# Designing an antibody Fv against a bacterial toxin

Our target is a bacterial toxin, with this sequence: MRNKRIEFNTEKNDWLKKERGISFEEVIRAIESEAGLLDDVQHSLHKHQHVFVINMRGYAYNVPYVEDEEKIFLKTAYPSRKAKKIYKLK

Our starting antibody Fv is: VH: EVQLVQSGAEVKKPGSSVKVSCKASGYTFTRSIMNWVRQAPGQGLEWMGEILLRSGVTFYAQKFQGRVTITADKSTSTAYMELSSLRSEDTAVYYCARISTKGPNLWHLDYWGQGTTVTVSS VL: DIQMTQSPSSLSASVGDRVTITCRISENAGNMLAWYQQKPGKAPKLLIYAADNLEDGVPSRFSGSGSGTDFTLTISSLQPEDFATYYCQHMLGAVLTFGQGTKLEIK

Computed backbone of the complex, before any changes:
């Protein structure tokens, strides 16, 4: 895990809490824990973006992010049935 | 062996602040999450907040937002909790406790400090 | 707002009894529930994590079950050292929540 600070949009976070029952705070705990971070891959469509793949509550989530020299900015988080199968979560 | 050793008991006046320390040993300090939980006399457990020790990111319970500050010193493997504007209802035992490092989906507190009694009285 | 309710709030039982304590959570928790034991003057001690996993060093008479909203801690044959207060704990949105506790007294 990089030593950079992690930031996010607070309005997006409010939306995630309301619409998906998750939060960036929980995402950050997963990214920062050795057991919660499954992978860190380049975004398939937006080559300048990366995706954290995390285990959160036993389910896989994709977390697109961008990065500069000082920070990591989380864009969103969504569940992924494909990632759950790939990383064999139960 | 994992150990969390807390600073000694404190007696404080209303309006002052207290800073409790929690020194960790027996594991890689920066790979875990340190939590603070308090317990008023005769009452249940009350979560106050946590610090992600690798990054320094903190999360606080809404009740304590604005009054609690959780910090850490990586060089000494020590976490701190500071509670300001103390009131008599802040009289409690304050515990540090770490999140388990055993696997994914573990959000439980596997090791706890011995507790620090803070008494707030005039 | 997550509501966590333990039942009963207190109970008395005899050595050798089977004891059951329940924890109900207002939202689906999956298996993200832990149980703790606390003796007077001592820090809480983890018993069960992820609903049904026994922590190392905890006697096998303790067991956990349940998923979703209803969880149970069972002591199969109560021992004198088991009188204590028991707490369930859940996490949602990086907020840890404890049940109100269940005080177990030996008759």

Every structure and binding outcome here is a computer prediction, and none has been measured in the lab.

## 1. L:M91Q

Introducing L:M91Q into the binder keeps its predicted affinity about where it is. We number each chain sequentially, with L: marking the light chain, H: the heavy chain, and no prefix the target. This mutation swaps a greasy side chain in CDR-L3 for a polar one of similar length. Neither version settles into a reliable pose, so we have no contacts to interpret. The starting design remains our parent sequence.

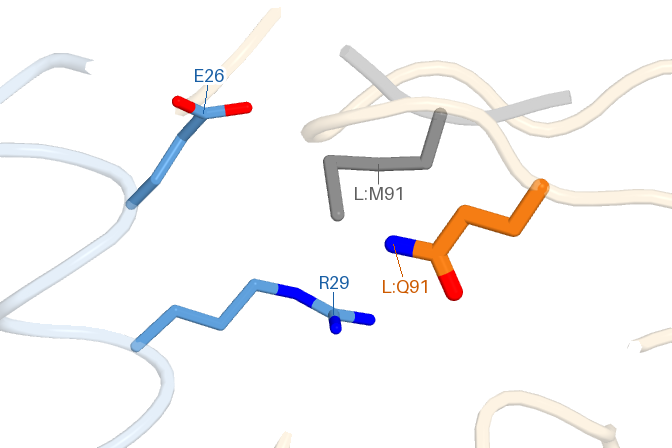
L:M91Q near target E26 and R29, with the old side chain gray, the new one orange and target residues blue. The close-ups each come from a single predicted structure, whose polar contacts are dashed; a bond that most other predictions lack is treated as absent in the text.

## 2. L:G30Y

Against the target, the L:G30Y mutant is predicted to perform better than the parent sequence. We go from an uncertain pose to one in which the new CDR-L1 tyrosine rests against R57, in a target loop. Glycine has no side chain to offer, whereas an aromatic ring makes a good partner for arginine's flat, charged end. That pairing may help anchor the complex. We carry L:G30Y forward.

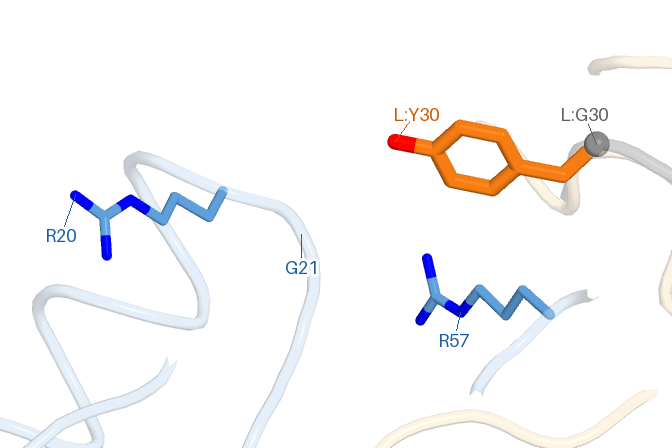
L:G30Y with target R20, G21 and R57, the old binder laid onto the new pose.

## 3. L:G93Y

The predicted binding outcome for L:G93Y, compared with the parent sequence, is a large gain. The glycine in CDR-L3 only grazes target S23, E25 and E26. Tyrosine lies against helical K17 and the loop formed by G21, I22 and S23, and its backbone hydrogen-bonds to E26. H:L52 loses its contact with I28, but covering this patch with a broad ring apparently outweighs that. L:G93Y joins the parent sequence.

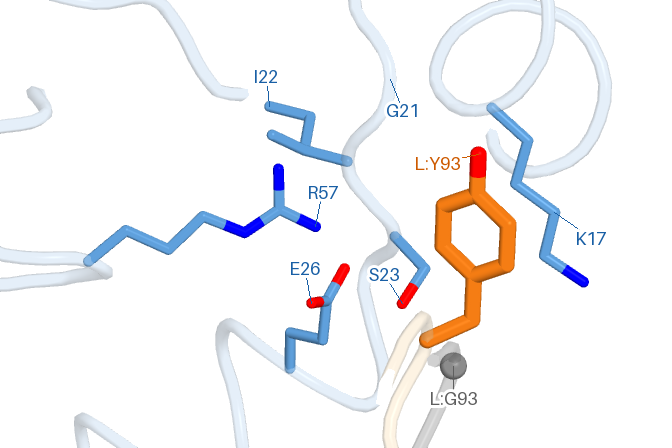
L:G93Y with target K17, G21, I22, S23, E26 and R57.

## 4. H:I99Y

What happens to predicted binding with H:I99Y is that it drops sharply. The isoleucine in CDR-H3 just brushes R29, on a target helix, while tyrosine both presses against it and hydrogen-bonds to it. H:W107 and L:A94 also reach R29, and H:L52 regains I28.

But look at what disappears: the backbone hydrogen bond from H:L106 to R29, and the packing of H:N105 on A30 and H:S55 on E32. The larger ring may be rearranging how the loop meets the helix. We keep isoleucine.

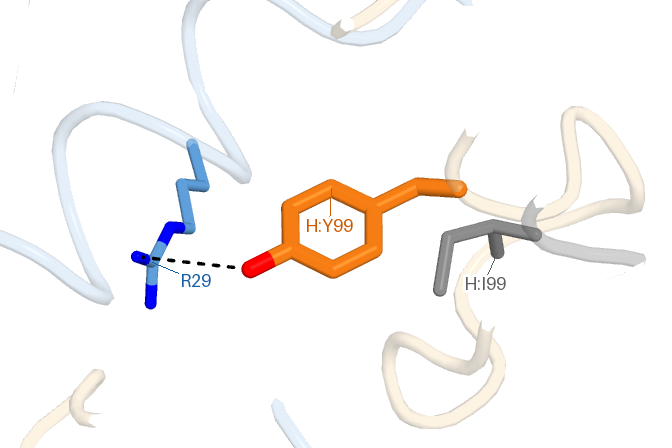
H:I99Y beside target R29.

## 5. L:Y93F

Consider L:Y93F, which tends to leave predicted binding alone. Phenylalanine covers the same target residues, K17, G21, I22 and S23, and keeps the backbone hydrogen bond to E26. All we have removed is the hydroxyl, so the ring seems to be doing the work. With nothing gained, the parent sequence keeps tyrosine.

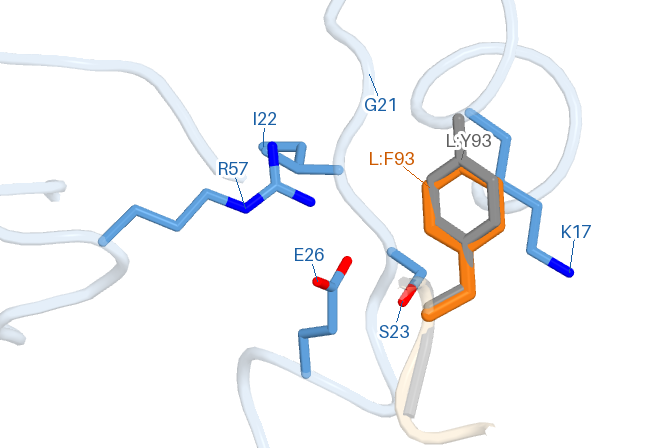
L:Y93F with target K17, G21, I22, S23 and E26.

## 6. H:K102A

Introducing H:K102A into the binder raises its predicted affinity. This CDR-H3 lysine has no lasting contact with the target, and alanine only skims A35. The larger changes lie in CDR-H2, where the backbones of H:L53 and H:R54 now hydrogen-bond to E32 and H:L52 again meets I28. Meanwhile, packing is lost between H:I33 and R29, H:S55 and E32, and H:N105 and A30.

Perhaps trimming a long, charged side chain lets the heavy chain seat more comfortably. We carry H:K102A forward.

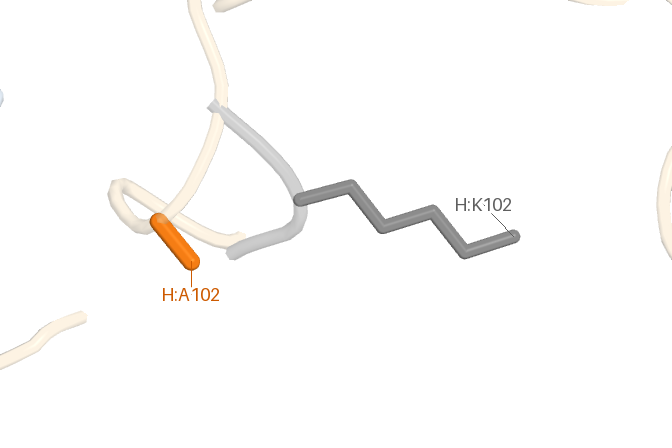
H:K102A, with the old binder laid onto the new pose and no target residue close enough to draw.

## 7. H:L52I

Against the target, the H:L52I mutant is predicted to perform on par with the parent sequence. Leucine, in CDR-H2, sits against helix residues I28, R29 and E32, and isoleucine keeps the last two. The backbone hydrogen bonds from H:L53, H:R54 and H:S55 to E32 vanish, although H:S55 now packs against it. Either hydrophobic shape seems acceptable, and losing those bonds need not be costly. Leucine stays.

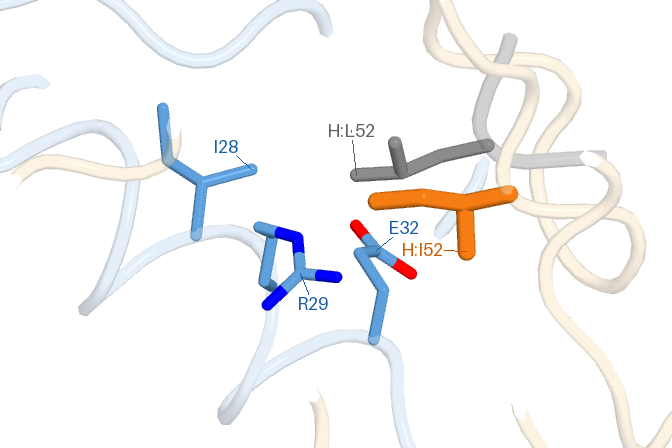
H:L52I with target I28, R29 and E32.

## 8. H:F59Y

The predicted binding outcome for H:F59Y, relative to the parent sequence, is a large loss. This CDR-H2 phenylalanine lies across E25, I28 and R29 on the target helix. Tyrosine hydrogen-bonds to the backbone of E25 and still packs there, but lets go of I28 and R29. The CDR-H2 backbone bonds to E32 also go, while H:I33 picks up R29 and H:N105 reaches A30 and N55.

Accommodating the hydroxyl may pull the ring off a surface it fits well. We keep phenylalanine.

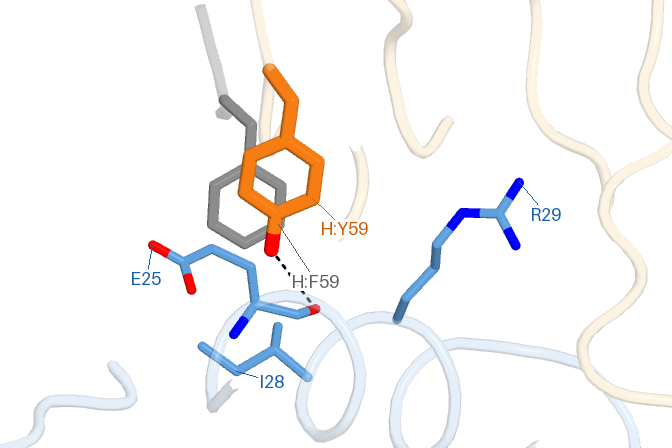
H:F59Y with target E25, I28 and R29.

## 9. H:T30K

What happens to predicted binding with H:T30K is that it goes down. The threonine in CDR-H1 lightly touches target E32. You might expect lysine to pair with that glutamate, but it finds no stable partner. H:L52 also loses I28, and H:L53 and H:R54 lose their backbone bonds to E32. Threonine may help position the neighbouring CDR-H2, and we retain it.

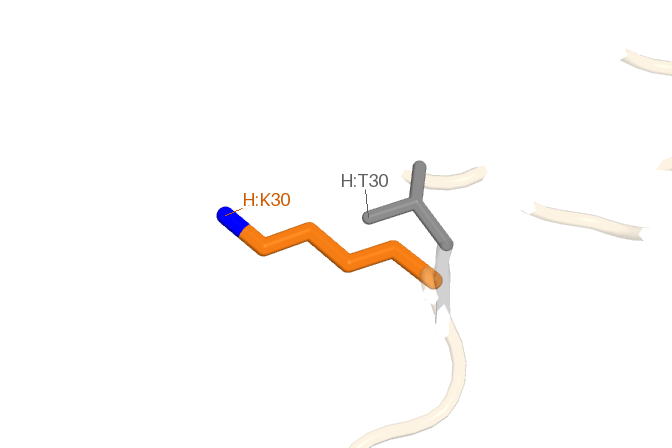
H:T30K, with no target residue close enough to draw.

## 10. L:M32Y

Consider L:M32Y, which is predicted to worsen binding greatly. Methionine, in CDR-L1, already packs against target R57. Tyrosine does too, and adds a hydrogen bond to its backbone. Across the interface, H:I33 gains R29, but H:T101 and H:G103 lose their backbone bonds to S33, and H:R54 loses its bond to the backbone of E32.

A rigid ring in place of flexible methionine may shift the target away from these heavy-chain contacts. Methionine stays.

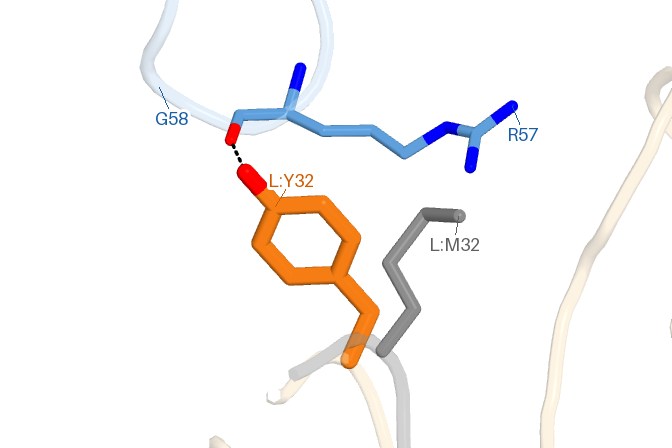
L:M32Y with target R57 and G58, the old binder laid onto the new pose.

## 11. H:T30A

Introducing H:T30A into the binder lowers its predicted affinity. Alanine gives up threonine's light touch on target E32. As with lysine, H:L52 leaves I28 and the H:L53 and H:R54 backbone bonds to E32 disappear. New packing of H:S55 on E32 and L:A94 on E26 does not compensate.

Since a long side chain and a short one both fall behind, threonine's branched shape or its hydroxyl probably matters. We keep it.

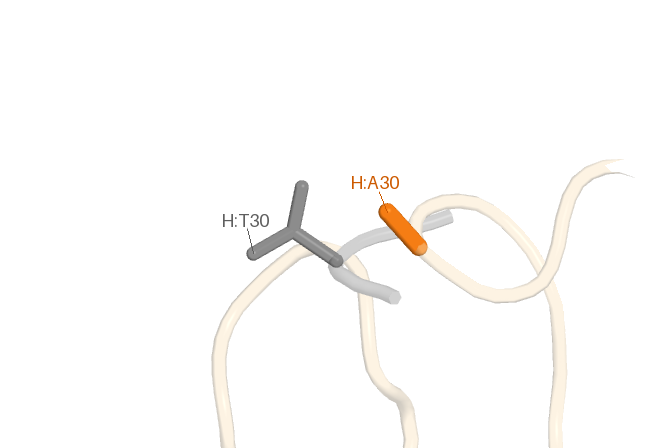
H:T30A, with no target residue near enough to show.

## 12. L:L92Q

Against the target, the L:L92Q mutant is predicted to perform worse than the parent sequence. This CDR-L3 leucine makes only glancing contact with target E26 and R57, and glutamine does the same while also grazing G21. Further away, the CDR-H2 backbone bonds to E32 give way to packing by H:S55, and H:I33 meets R29.

We saw those bonds lost harmlessly with H:L52I, so the contacts do not clearly explain this result. Leucine stays.

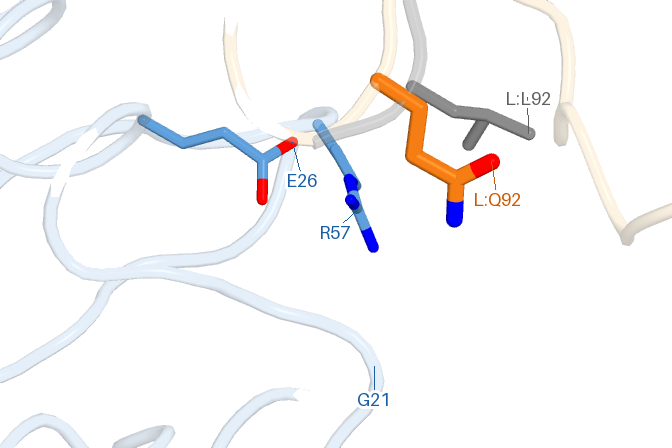
L:L92Q with target G21, E26 and R57.

## 13. L:Y93G

The predicted binding outcome for L:Y93G, set against the parent sequence, is a large loss. Going back to glycine removes the packing on target K17 through S23 and the backbone bond to E26, leaving faint contacts with K17, S23 and E25. Although H:I33 gains R29, both H:L52 and H:F59 lose it, and H:T101 loses its bond to S33. The ring seems to steady the whole interface, so we retain tyrosine.

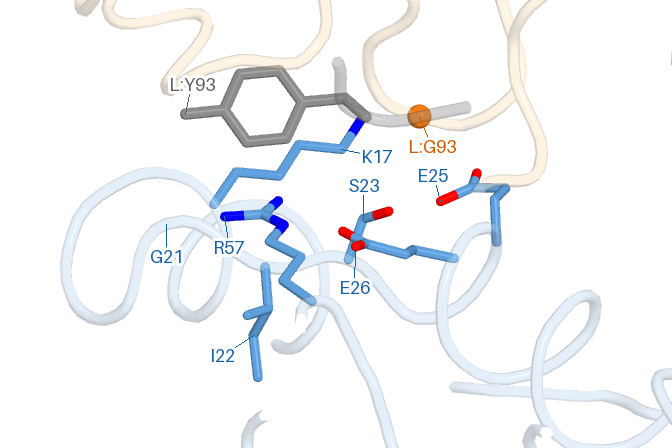
L:Y93G with target K17, G21, I22, S23, E25 and E26.

## 14. L:Y93W

What happens to predicted binding with L:Y93W is that it falls. Tryptophan still covers target K17, G21 and I22, but gives up S23 and the backbone bond to E26. The H:T101 bond to S33 goes as well. Taken with glycine and phenylalanine, this suggests a site sized for one six-membered ring. Tyrosine remains.

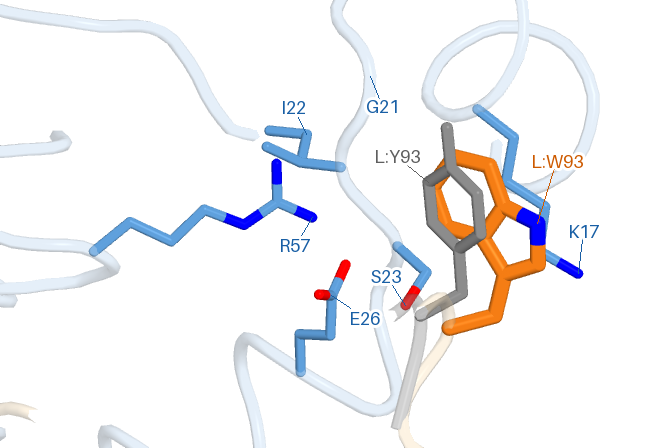
L:Y93W with target K17, G21, I22, S23 and E26.

## 15. H:G103V

Consider H:G103V, which tends to worsen predicted binding. The backbone of this CDR-H3 glycine hydrogen-bonds to S33, in the loop just past the target helix. Valine makes no lasting contact, and hydrogen bonds from H:L53 and H:R54 to E32 are lost too. A branched side chain may restrict the shape this part of CDR-H3 can adopt. We keep glycine.

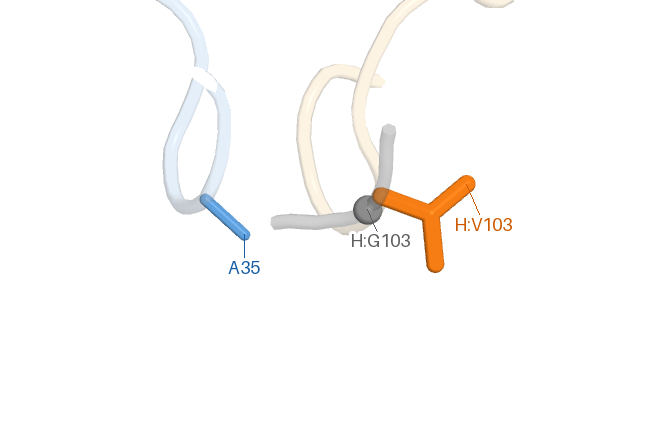
H:G103V near target A35.

## 16. H:G103S

Introducing H:G103S into the binder leaves its predicted affinity about the same. Serine also loses the bond to target S33, and merely brushes A35. The same bonds to E32 disappear as with valine, so those losses alone cannot explain why valine falls behind. More likely, this position tolerates a small side chain better than a bulky, branched one. The parent sequence keeps glycine.

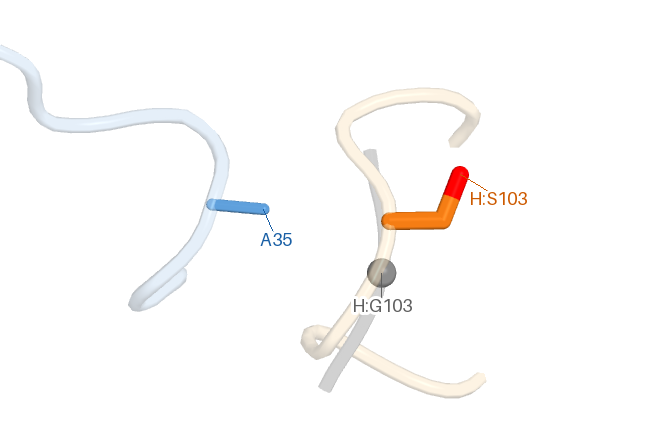
H:G103S near target A35.

## What this target wants

Our best design carries L:G30Y, L:G93Y and H:K102A. It is predicted to bind far better than the starting design, with moderate confidence in the modelled interface.

Its sequence is: VH: EVQLVQSGAEVKKPGSSVKVSCKASGYTFTRSIMNWVRQAPGQGLEWMGEILLRSGVTFYAQKFQGRVTITADKSTSTAYMELSSLRSEDTAVYYCARISTAGPNLWHLDYWGQGTTVTVSS VL: DIQMTQSPSSLSASVGDRVTITCRISENAYNMLAWYQQKPGKAPKLLIYAADNLEDGVPSRFSGSGSGTDFTLTISSLQPEDFATYYCQHMLYAVLTFGQGTKLEIK

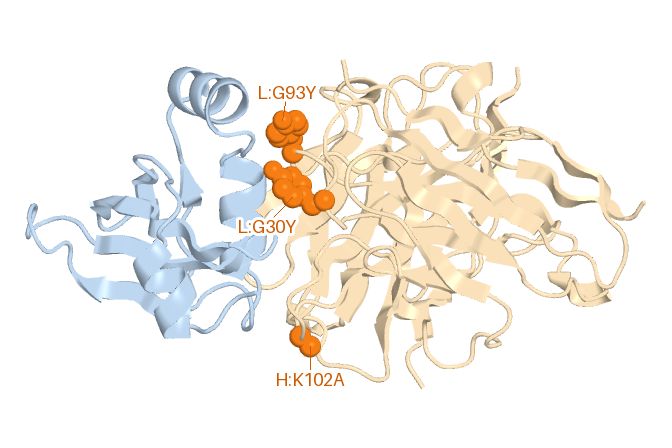
The final complex, with the target pale blue, the binder pale orange and the side chains that differ from the start as orange spheres.

On the light chain, the predictions favor tyrosine or phenylalanine at L:93, covering the target patch of K17, G21, I22 and S23. They favor tyrosine at L:30, where it packs against R57 and hydrogen-bonds to it, with flexible L:M32 alongside and leucine kept at L:92.

Along the target helix, they favor hydrophobic packing from phenylalanine at H:59 and leucine or isoleucine at H:52. Target R29 is a hub, forming a salt bridge with H:E50 and contacting H:L106 and L:M91. Further along, CDR-H2 hydrogen-bonds to E32, CDR-H3 hydrogen-bonds to S33, and H:R31 forms a salt bridge with E34, although neither salt bridge is tested by mutation here. Around these contacts, the predictions prefer compact residues: threonine at H:30, alanine at H:102, and glycine or serine at H:103.

They disfavor glycine or tryptophan at L:93, valine at H:103, and tyrosine at H:59, H:99 or L:32. Each of those tyrosines makes a new hydrogen bond while contacts elsewhere are lost, and each is predicted to bind far worse. So judge a mutation by what happens across the whole interface.